Redesigning a minibinder against an archaeal NusA

The target is the probable transcription termination protein NusA from the DPANN group, possibly a single domain of it.

Target sequence: MTGIKLSLDDIAFINLFEKTTKASVKDCIVDEQKNKITFVVNEGHIGMAIGRGGANIKKLEHRMNKKLEVIEFSKDPLKFLTNLLRPIKVKNAYVSERSDGKKTVYASVMRDRMGMVKTKVKNARNLLEKYYKFDDIIIQ

Starting binder: MEYKIIDRDNIEDFVKELANRINENELFQFLRYVYRYIDEQEEDDDNYRFFLYESEDGKPYLEIRDRDQ

In silico complex, binder last:
């Protein structure tokens, strides 16, 4: 499993986020090229993290001078994949295990237009793989 | 650079090591995160370890791994 890796700067971002929102943060992923931070918050904390009308996120984006994305963690990898793919709706998802022990996640999604879906799927796959070990992830 | 394994049994030694490398505010923020992480785990969950290592700029860097990694 890929571990959570946090610099002192990452921890400072987390502490400011938690102080502002009261939500607990599992992980903080900084993308310097896109000037963006992704906060993975504990399950059940997404409402606190965002705040009414997005007030907490707007405040934090201004204070950190960065774009912020918030994703709800789940101990269920299929639910986490669903959270990662929002607003794309997942019709069906399951894990298939081969006789050699290899595990594949299959997810069927409701598609409307295609370009943005490819990027979202790639990012979702990368984040799912950070916390969960699968041999393949197929999102159709 | 890689260094120390941190868990409930050796957190005190870890704090001493950090106190020699970073300022008090940084130490406080670091420890606040670590203790919150521990408190959020199930009471008997010991399937994780903290690693402290030093990045190229001399600042400590926290990693959380499964116990067998």
């Amino acid at each position: 499993m890929t571990g959570i890796k946090l610099s002192l700067d990452d921890i400072a971002f987390i502490n400011l986020f938690e102080k502002t929102t009261k939500a607990s943060v599992k992980d903080c992923i900084v993308d310097e090229q896109k000037n963006k931070i992704t906060f993975v918050v504990n399950e059940g904390h997404i409402g606190m993290a965002i705040g009414r009308g997005g007030a907490n996120i707007k405040k934090l984006e201004h204070r950190m001078n960065k774009k912020l994305e918030v994703i709800e963690f789940s101990k269920d990898p299929l639910k986490f994949l669903t959270n990662l793919l929002r607003p794309i709706k997942v019709k069906n998802a399951y894990v298939s295990e081969r006789s050699d022990g290899k595990k594949t996640v299959y997810a069927s999604v409701m598609r409307d237009r295609m370009g943005m879906v490819k990027t979202k799927v790639k990012n979702a796959r990368n984040l799912l793989e950070k916390y969960y070990k699968f041999d393949d992830i197929i999102i159709q | 650079m890689e260094y120390k394994i941190i868990d409930r049994d050796n957190i005190e030694d870890f704090v001493k090591e950090l106190a020699n490398r970073i300022n008090e505010n940084e130490l406080f923020q670091f420890l606040r995160y670590v203790y919150r992480y521990i408190d959020e785990q199930e009471e008997d969950d010991d399937n994780y370890r903290f690693f402290l290592y030093e990045s190229e700029d001399g600042k400590p860097y926290l990693e959380i791994r499964d116990r067998d990694q």

All structures and binding effects here are computed, not measured.

The first design combines R32I and Y33H in the binder's second helix. R32 hydrogen-bonds to the target's N15 and forms a salt bridge with E18, while Y33 touches its L6 and I14 and hydrogen-bonds to the K26 backbone. The pair appears to impair predicted binding severely, and no reliable complex emerges. Isoleucine cannot make arginine's polar bonds and histidine lacks tyrosine's reach, so either could be responsible.

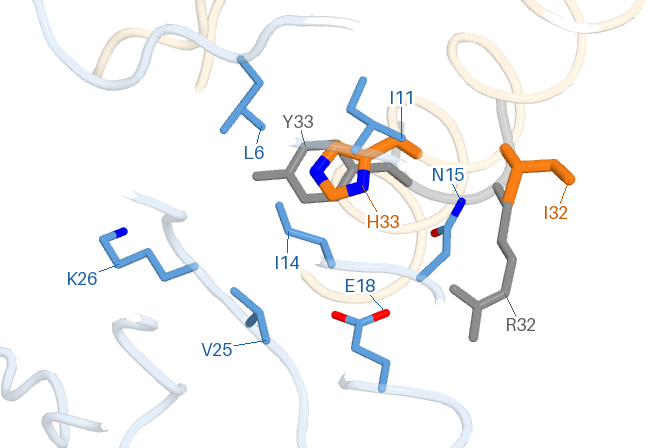
Y33H and R32I near target L6, I14, N15, E18 and K26, with old side chains gray, new ones orange and target residues blue. In every panel, a dashed line is a polar contact in that particular model; the text counts only contacts that most of the models share.

Next come Y37N, P60A and Q69E. Y37 grazes the target's I4 and K26, P60 rests on its L8, and Q69 contacts M1. Predicted affinity stands far below that of the starting design, which remains the current lead. With no dependable structure, the cause is unclear, though thinner nonpolar cover for L8 may contribute.

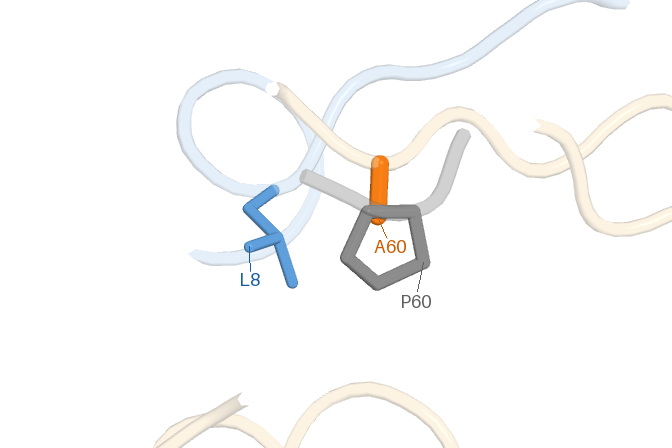
P60A beside target L8.

Q29L changes a helix residue whose backbone hydrogen-bonds to the target's N15, and D66F changes a third-strand residue touching its M1. The modelled interaction gains strength, and this becomes the current lead. L29 lies against N15. F66 forms a backbone hydrogen bond with target T2 and packs against T2, G3, I4 and Y131, while binder R65 picks up M1. Longer strand pairing and a buried ring plausibly explain the gain, although Q29L may share the credit.

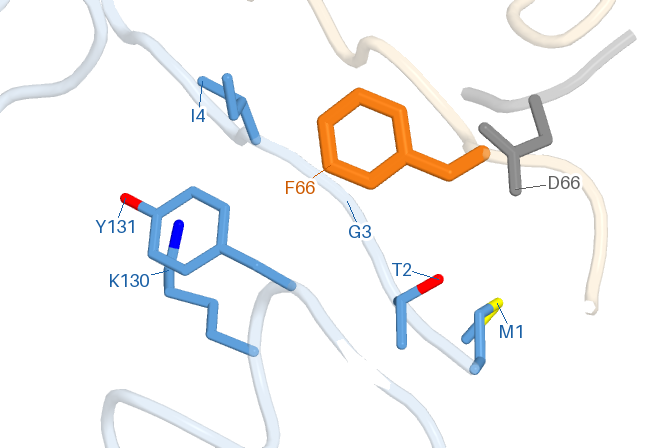
D66F with target M1, T2, G3, I4, K130 and Y131.

The following design carries E40K, K59R and I64T. E40 hydrogen-bonds to the target's N42, K59 touches its L8, and I64 meets I4 through both backbone and side chain. Under these substitutions, the interface is expected to become much weaker. K40 and R59 make only glancing contact, and T64 keeps the backbone bond but loses the packing. Binder F30 and Y33 also leave target I11, so the damage is probably spread out.

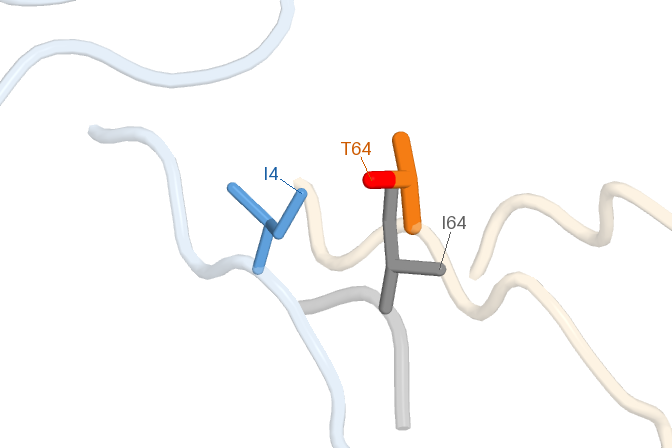
I64T beside target I4.

E40M and F66L replace the hydrogen-bond partner of target N42 and the ring lying on target T2, G3, I4 and Y131. Together they appear to impair predicted binding badly, leaving no trustworthy placement. Methionine is a poor polar partner, and leucine may cover too little of the patch.

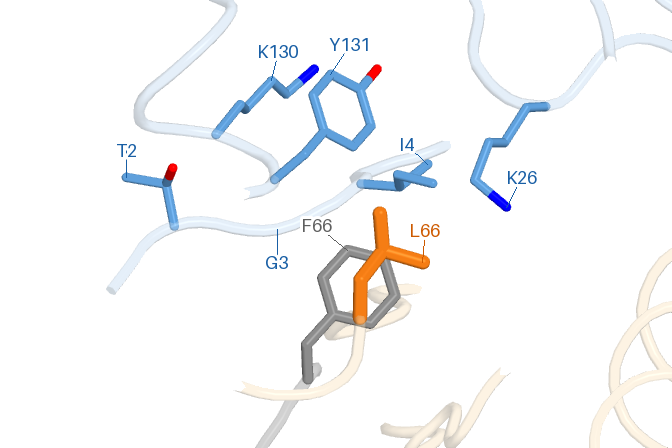
F66L near target T2, G3, I4 and Y131.

In the design with L29F and E63D, the outgoing leucine touches the target's N15 and the glutamate brushes its M1, I4 and K5. Computed affinity stands about level with that of the current lead, which is retained. F29 still contacts N15 and D63 sits against K5, suggesting some latitude at both positions.

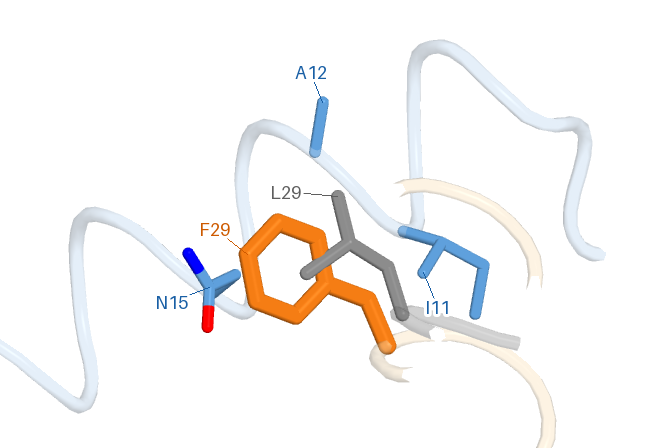
L29F with target I11, A12 and N15.

E40I removes the side chain bonded to target N42, while F66D swaps the ring on the target's first residues and Y131 for the original aspartate. The predicted interaction loses a great deal of strength. I40 hardly reaches N42, and D66 only skims M1, without the packing or the backbone bond to T2. This fits a role for the ring in holding the strand's end down, though position 40 changes too.

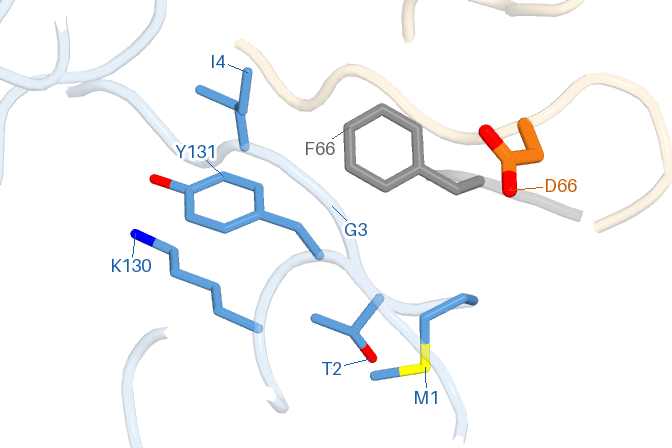
F66D near target M1, T2, G3, I4 and Y131.

E26A, F30L and Y33L all fall on the second helix. E26 touches the target's L8, F30 its L8 and I11, and Y33 its L6, I11, I14 and K26 backbone. The modelled interface becomes far weaker, with no convincing binding arrangement. Shrinking these side chains together probably leaves the target's hydrophobic surface poorly covered.

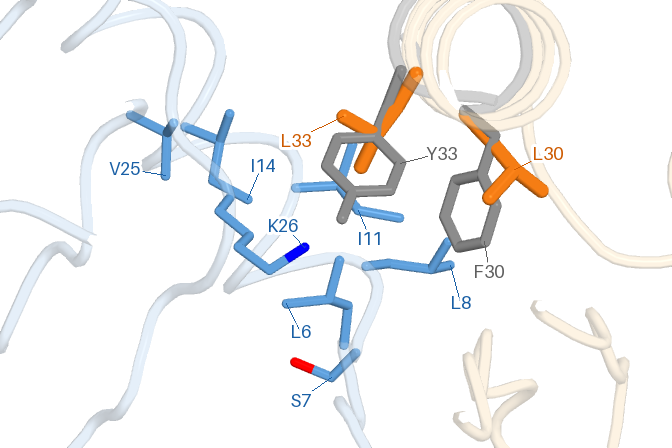
Y33L and F30L near target L6, L8, I11, I14 and K26.

Y33D changes that same tyrosine, and L62Y changes a strand residue paired with the backbone of target L6. They appear to impair computed binding sharply, and the binder cannot be placed with confidence. Aspartate would bring a charge to a nonpolar patch, while tyrosine at 62 may crowd the binder's own core.

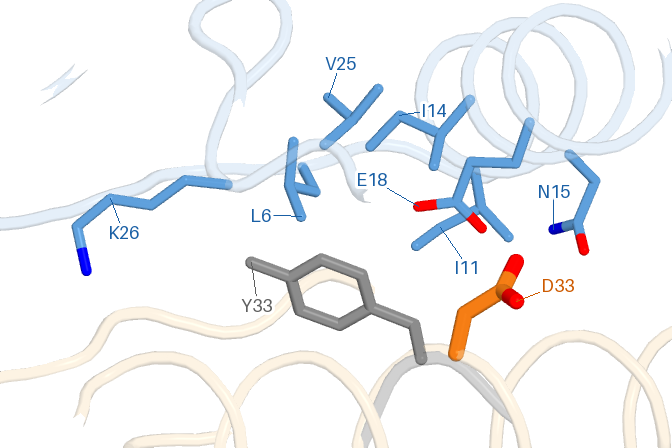
Y33D, laid onto the earlier design's pose, near target L6, I11, I14 and K26.

L29F returns with F30R, altering the residues that touch the target's N15 and its L8 and I11, respectively. Predicted affinity falls far below that of the current lead, and no credible complex forms. Since L29F was tolerated earlier, the likelier cause is a charged arginine facing leucine and isoleucine.

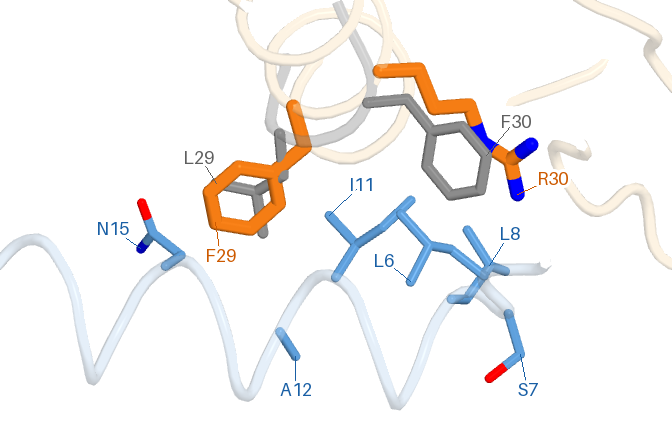
F30R and L29F near target L8, I11, A12 and N15.

Another design combines E40D, L62Q and D68L. E40 bonds to the target's N42, L62 pairs with its L6, and D68 forms a salt bridge with K133. The modelled interaction loses much of its strength, and the binder's position is uncertain. Leucine cannot keep the salt bridge, and polar glutamine may unsettle the strand, but their effects cannot be separated.

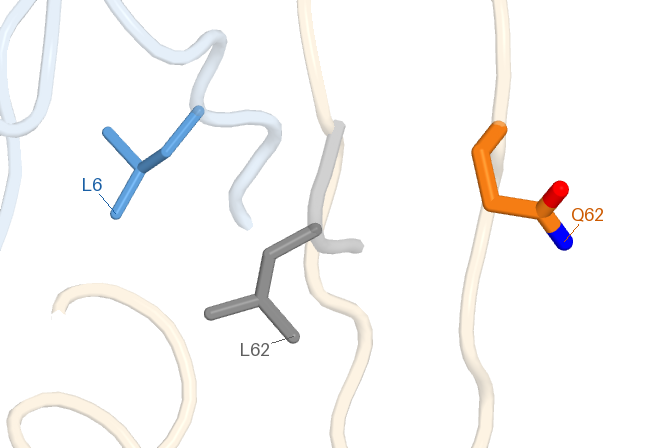
L62Q, laid onto the earlier design's pose, beside target L6.

F30M, D44N and Y61M follow. F30 contacts the target's L8 and I11, D44 has no lasting partner on the target, and Y61 touches its S7. The interface is predicted to become stronger, making this the current lead. M30 keeps only I11, M61 reaches both L6 and S7, and N44 stays clear. Flexible methionines may fit more comfortably, but the contacts do not really explain the gain, since binder Y33 also loses I11 and K59 loses L8.

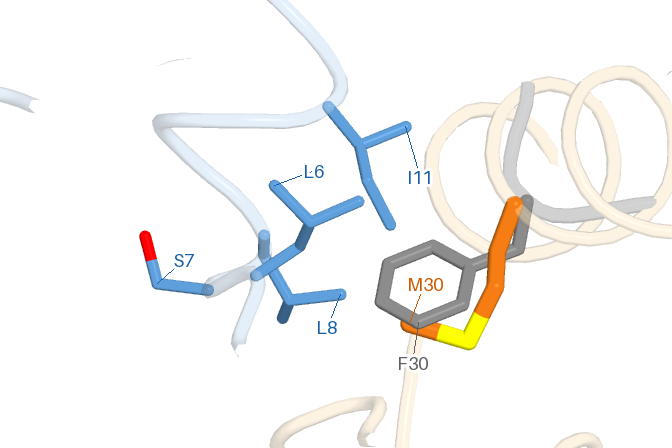
F30M with target L6, S7, L8 and I11.

E26L and E63D alter the glutamates resting on the target's L8 and K5. They appear to impair predicted binding greatly. Both new residues keep those contacts, and binder M30 gains L8, so the structure offers no explanation. The earlier tolerance of E63D points tentatively to E26L.

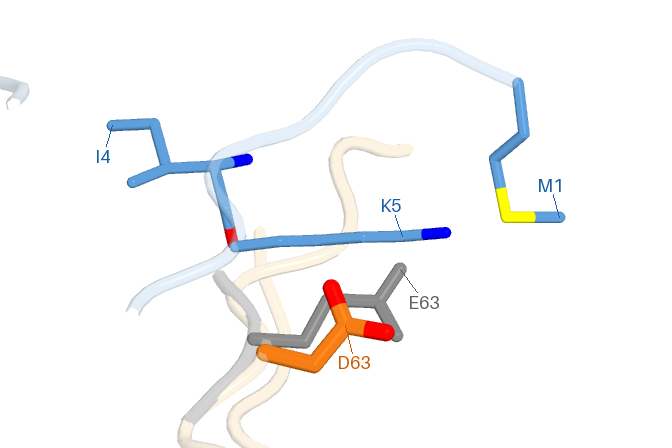
E63D with target M1, I4 and K5.

L62V and I64V shorten the strand residues paired with target L6 and I4. Computed affinity stands below that of the current lead. Both backbone bonds survive and V64 still touches I4, so the contacts reveal little. The smaller valines may simply fill the space less snugly.

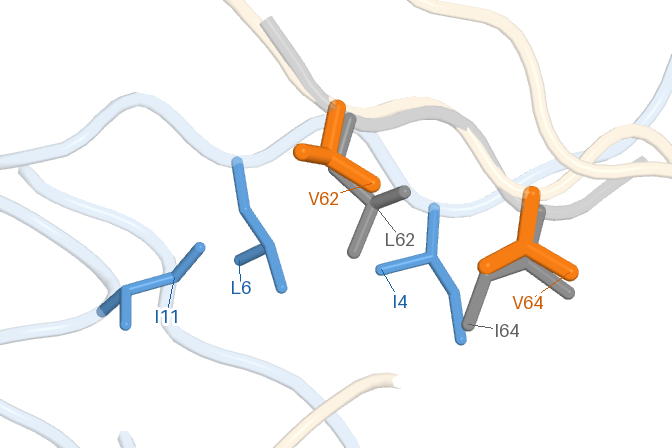
I64V and L62V with target I4, L6 and I11.

I22V trims a loop residue touching the target's L8, and E40R reverses the charge of the partner of its N42. The predicted interaction roughly keeps its strength, and the current lead stays. V22 holds on to L8. R40 hydrogen-bonds to target S24 and H45 and lies against N42, but binder R36 loses S24 and the V25 backbone, so gains and losses may cancel. Position 40 apparently need not be acidic.

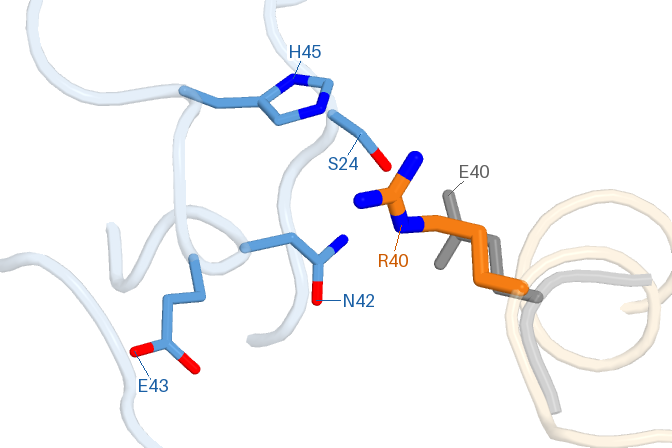
E40R with target S24, N42, E43 and H45.

R32K changes a residue that only skims target N15 in the current lead, and P60L changes one seated on target L8. The interface is expected to become weaker. K32 remains marginal, L60 just brushes the target's L6, S7 and L8, and binder R36 loses S24. Proline's compact, rigid ring may suit this spot better, though it is not changed alone.

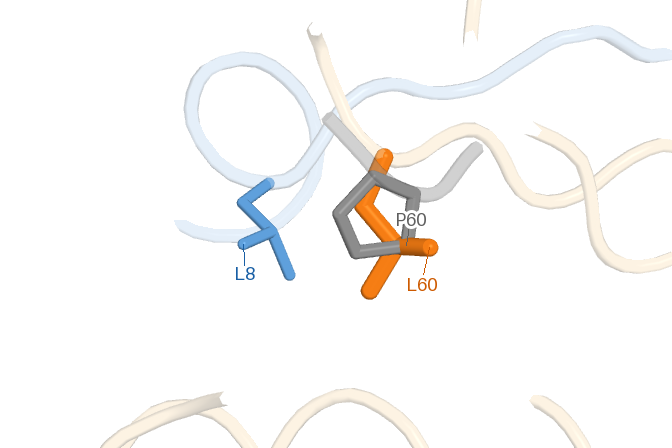
P60L beside target L8.

E40D and M61E replace the residues contacting the target's N42 and its L6 and S7, respectively. They appear to have little effect on predicted binding, and neither is carried forward. D40 keeps the hydrogen bond, while E61 retains only S7. This shifts suspicion for the earlier loss with E40D toward L62Q or D68L.

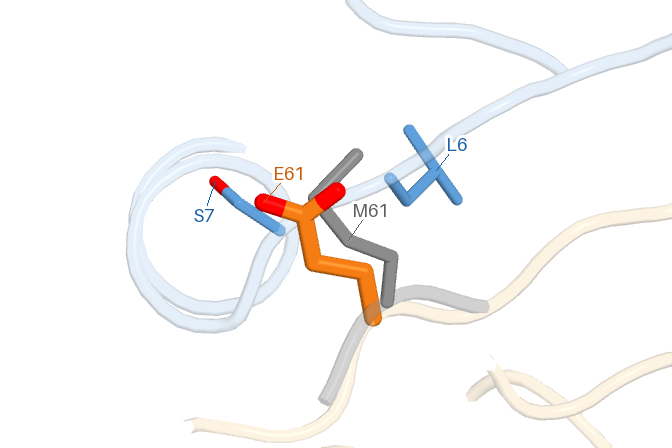
M61E with target L6 and S7.

I22M changes the loop residue on target L8, and Y53L changes a second-strand residue at the fringe of target K5. Predicted affinity stands above that of the current lead, and this design takes its place. M22 and L53 keep the same contacts, while binder Y33 regains target I11. A subtle repacking may be responsible, but neither substitution can be credited alone.

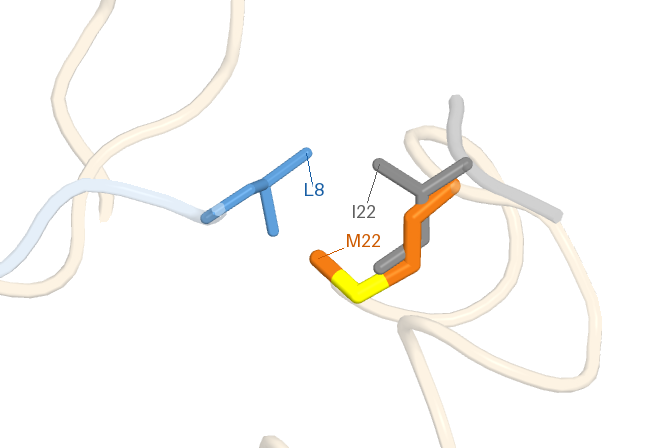
I22M beside target L8.

R32K, Y37F and E40A are then applied together. R32 now hydrogen-bonds to the target's N15 and sits near its like-charged K19, Y37 grazes I4 and K26, and E40 bonds to N42. The modelled interaction loses strength by a wide margin. K32 forms a salt bridge with target E18 and F37 packs on I4, but A40 has no stable contact and binder F66 loses its backbone bond to T2. The lost hydrogen bonds probably outweigh the additions.

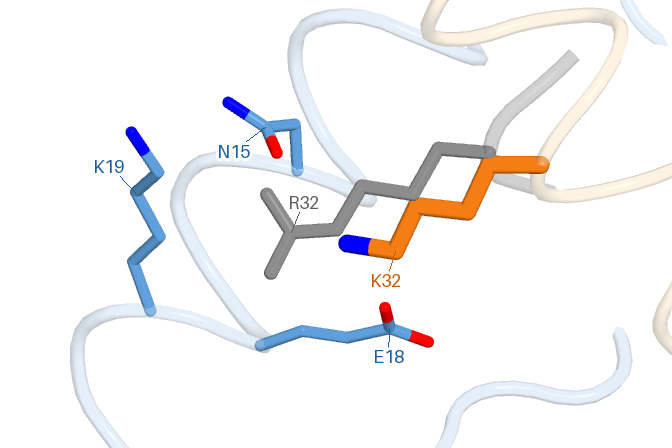
R32K with target N15, E18 and K19.

The best design overall carries I22M, Q29L, F30M, D44N, Y53L, Y61M and D66F. It is predicted to bind far better than the starting design, with a confidently modelled interface.

Final binder: MEYKIIDRDNIEDFVKELANRMNENELFLMLRYVYRYIDEQEENDDNYRFFLLESEDGKPMLEIRFRDQ

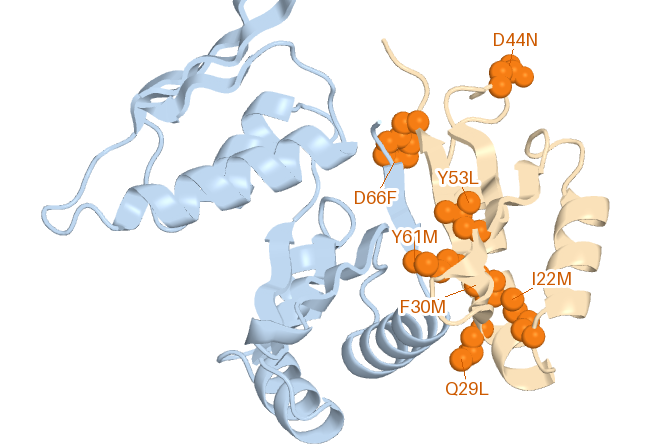
The final complex, with the target pale blue, the binder pale orange and side chains that differ from the start as orange spheres.

The predictions favor a binder that pairs a strand with the target's first residues: binder 62 with L6, 64 with I4 and 66 with T2. They favor leucine at 62, isoleucine at 64 and phenylalanine at 66, whose ring also reaches target Y131. Alongside, the target's L8 and I11 want nonpolar cover from binder M22, P60 and M30, with E26 also resting on L8. Tyrosine at 33 spans target L6, I11 and I14 and bonds to the K26 backbone.

At the polar edge, the predictions favor keeping binder R32 by target N15, R36 by E18, and a hydrogen-bonding residue at 40 near N42, where glutamate, aspartate and arginine are all tolerated. Binder positions 29 and 61 also allow some variety. The changes to avoid are charge at 30 or 33, smaller side chains at 33, 62, 64 or 66, and nonpolar residues or lysine at 40, though each was tried only alongside other substitutions.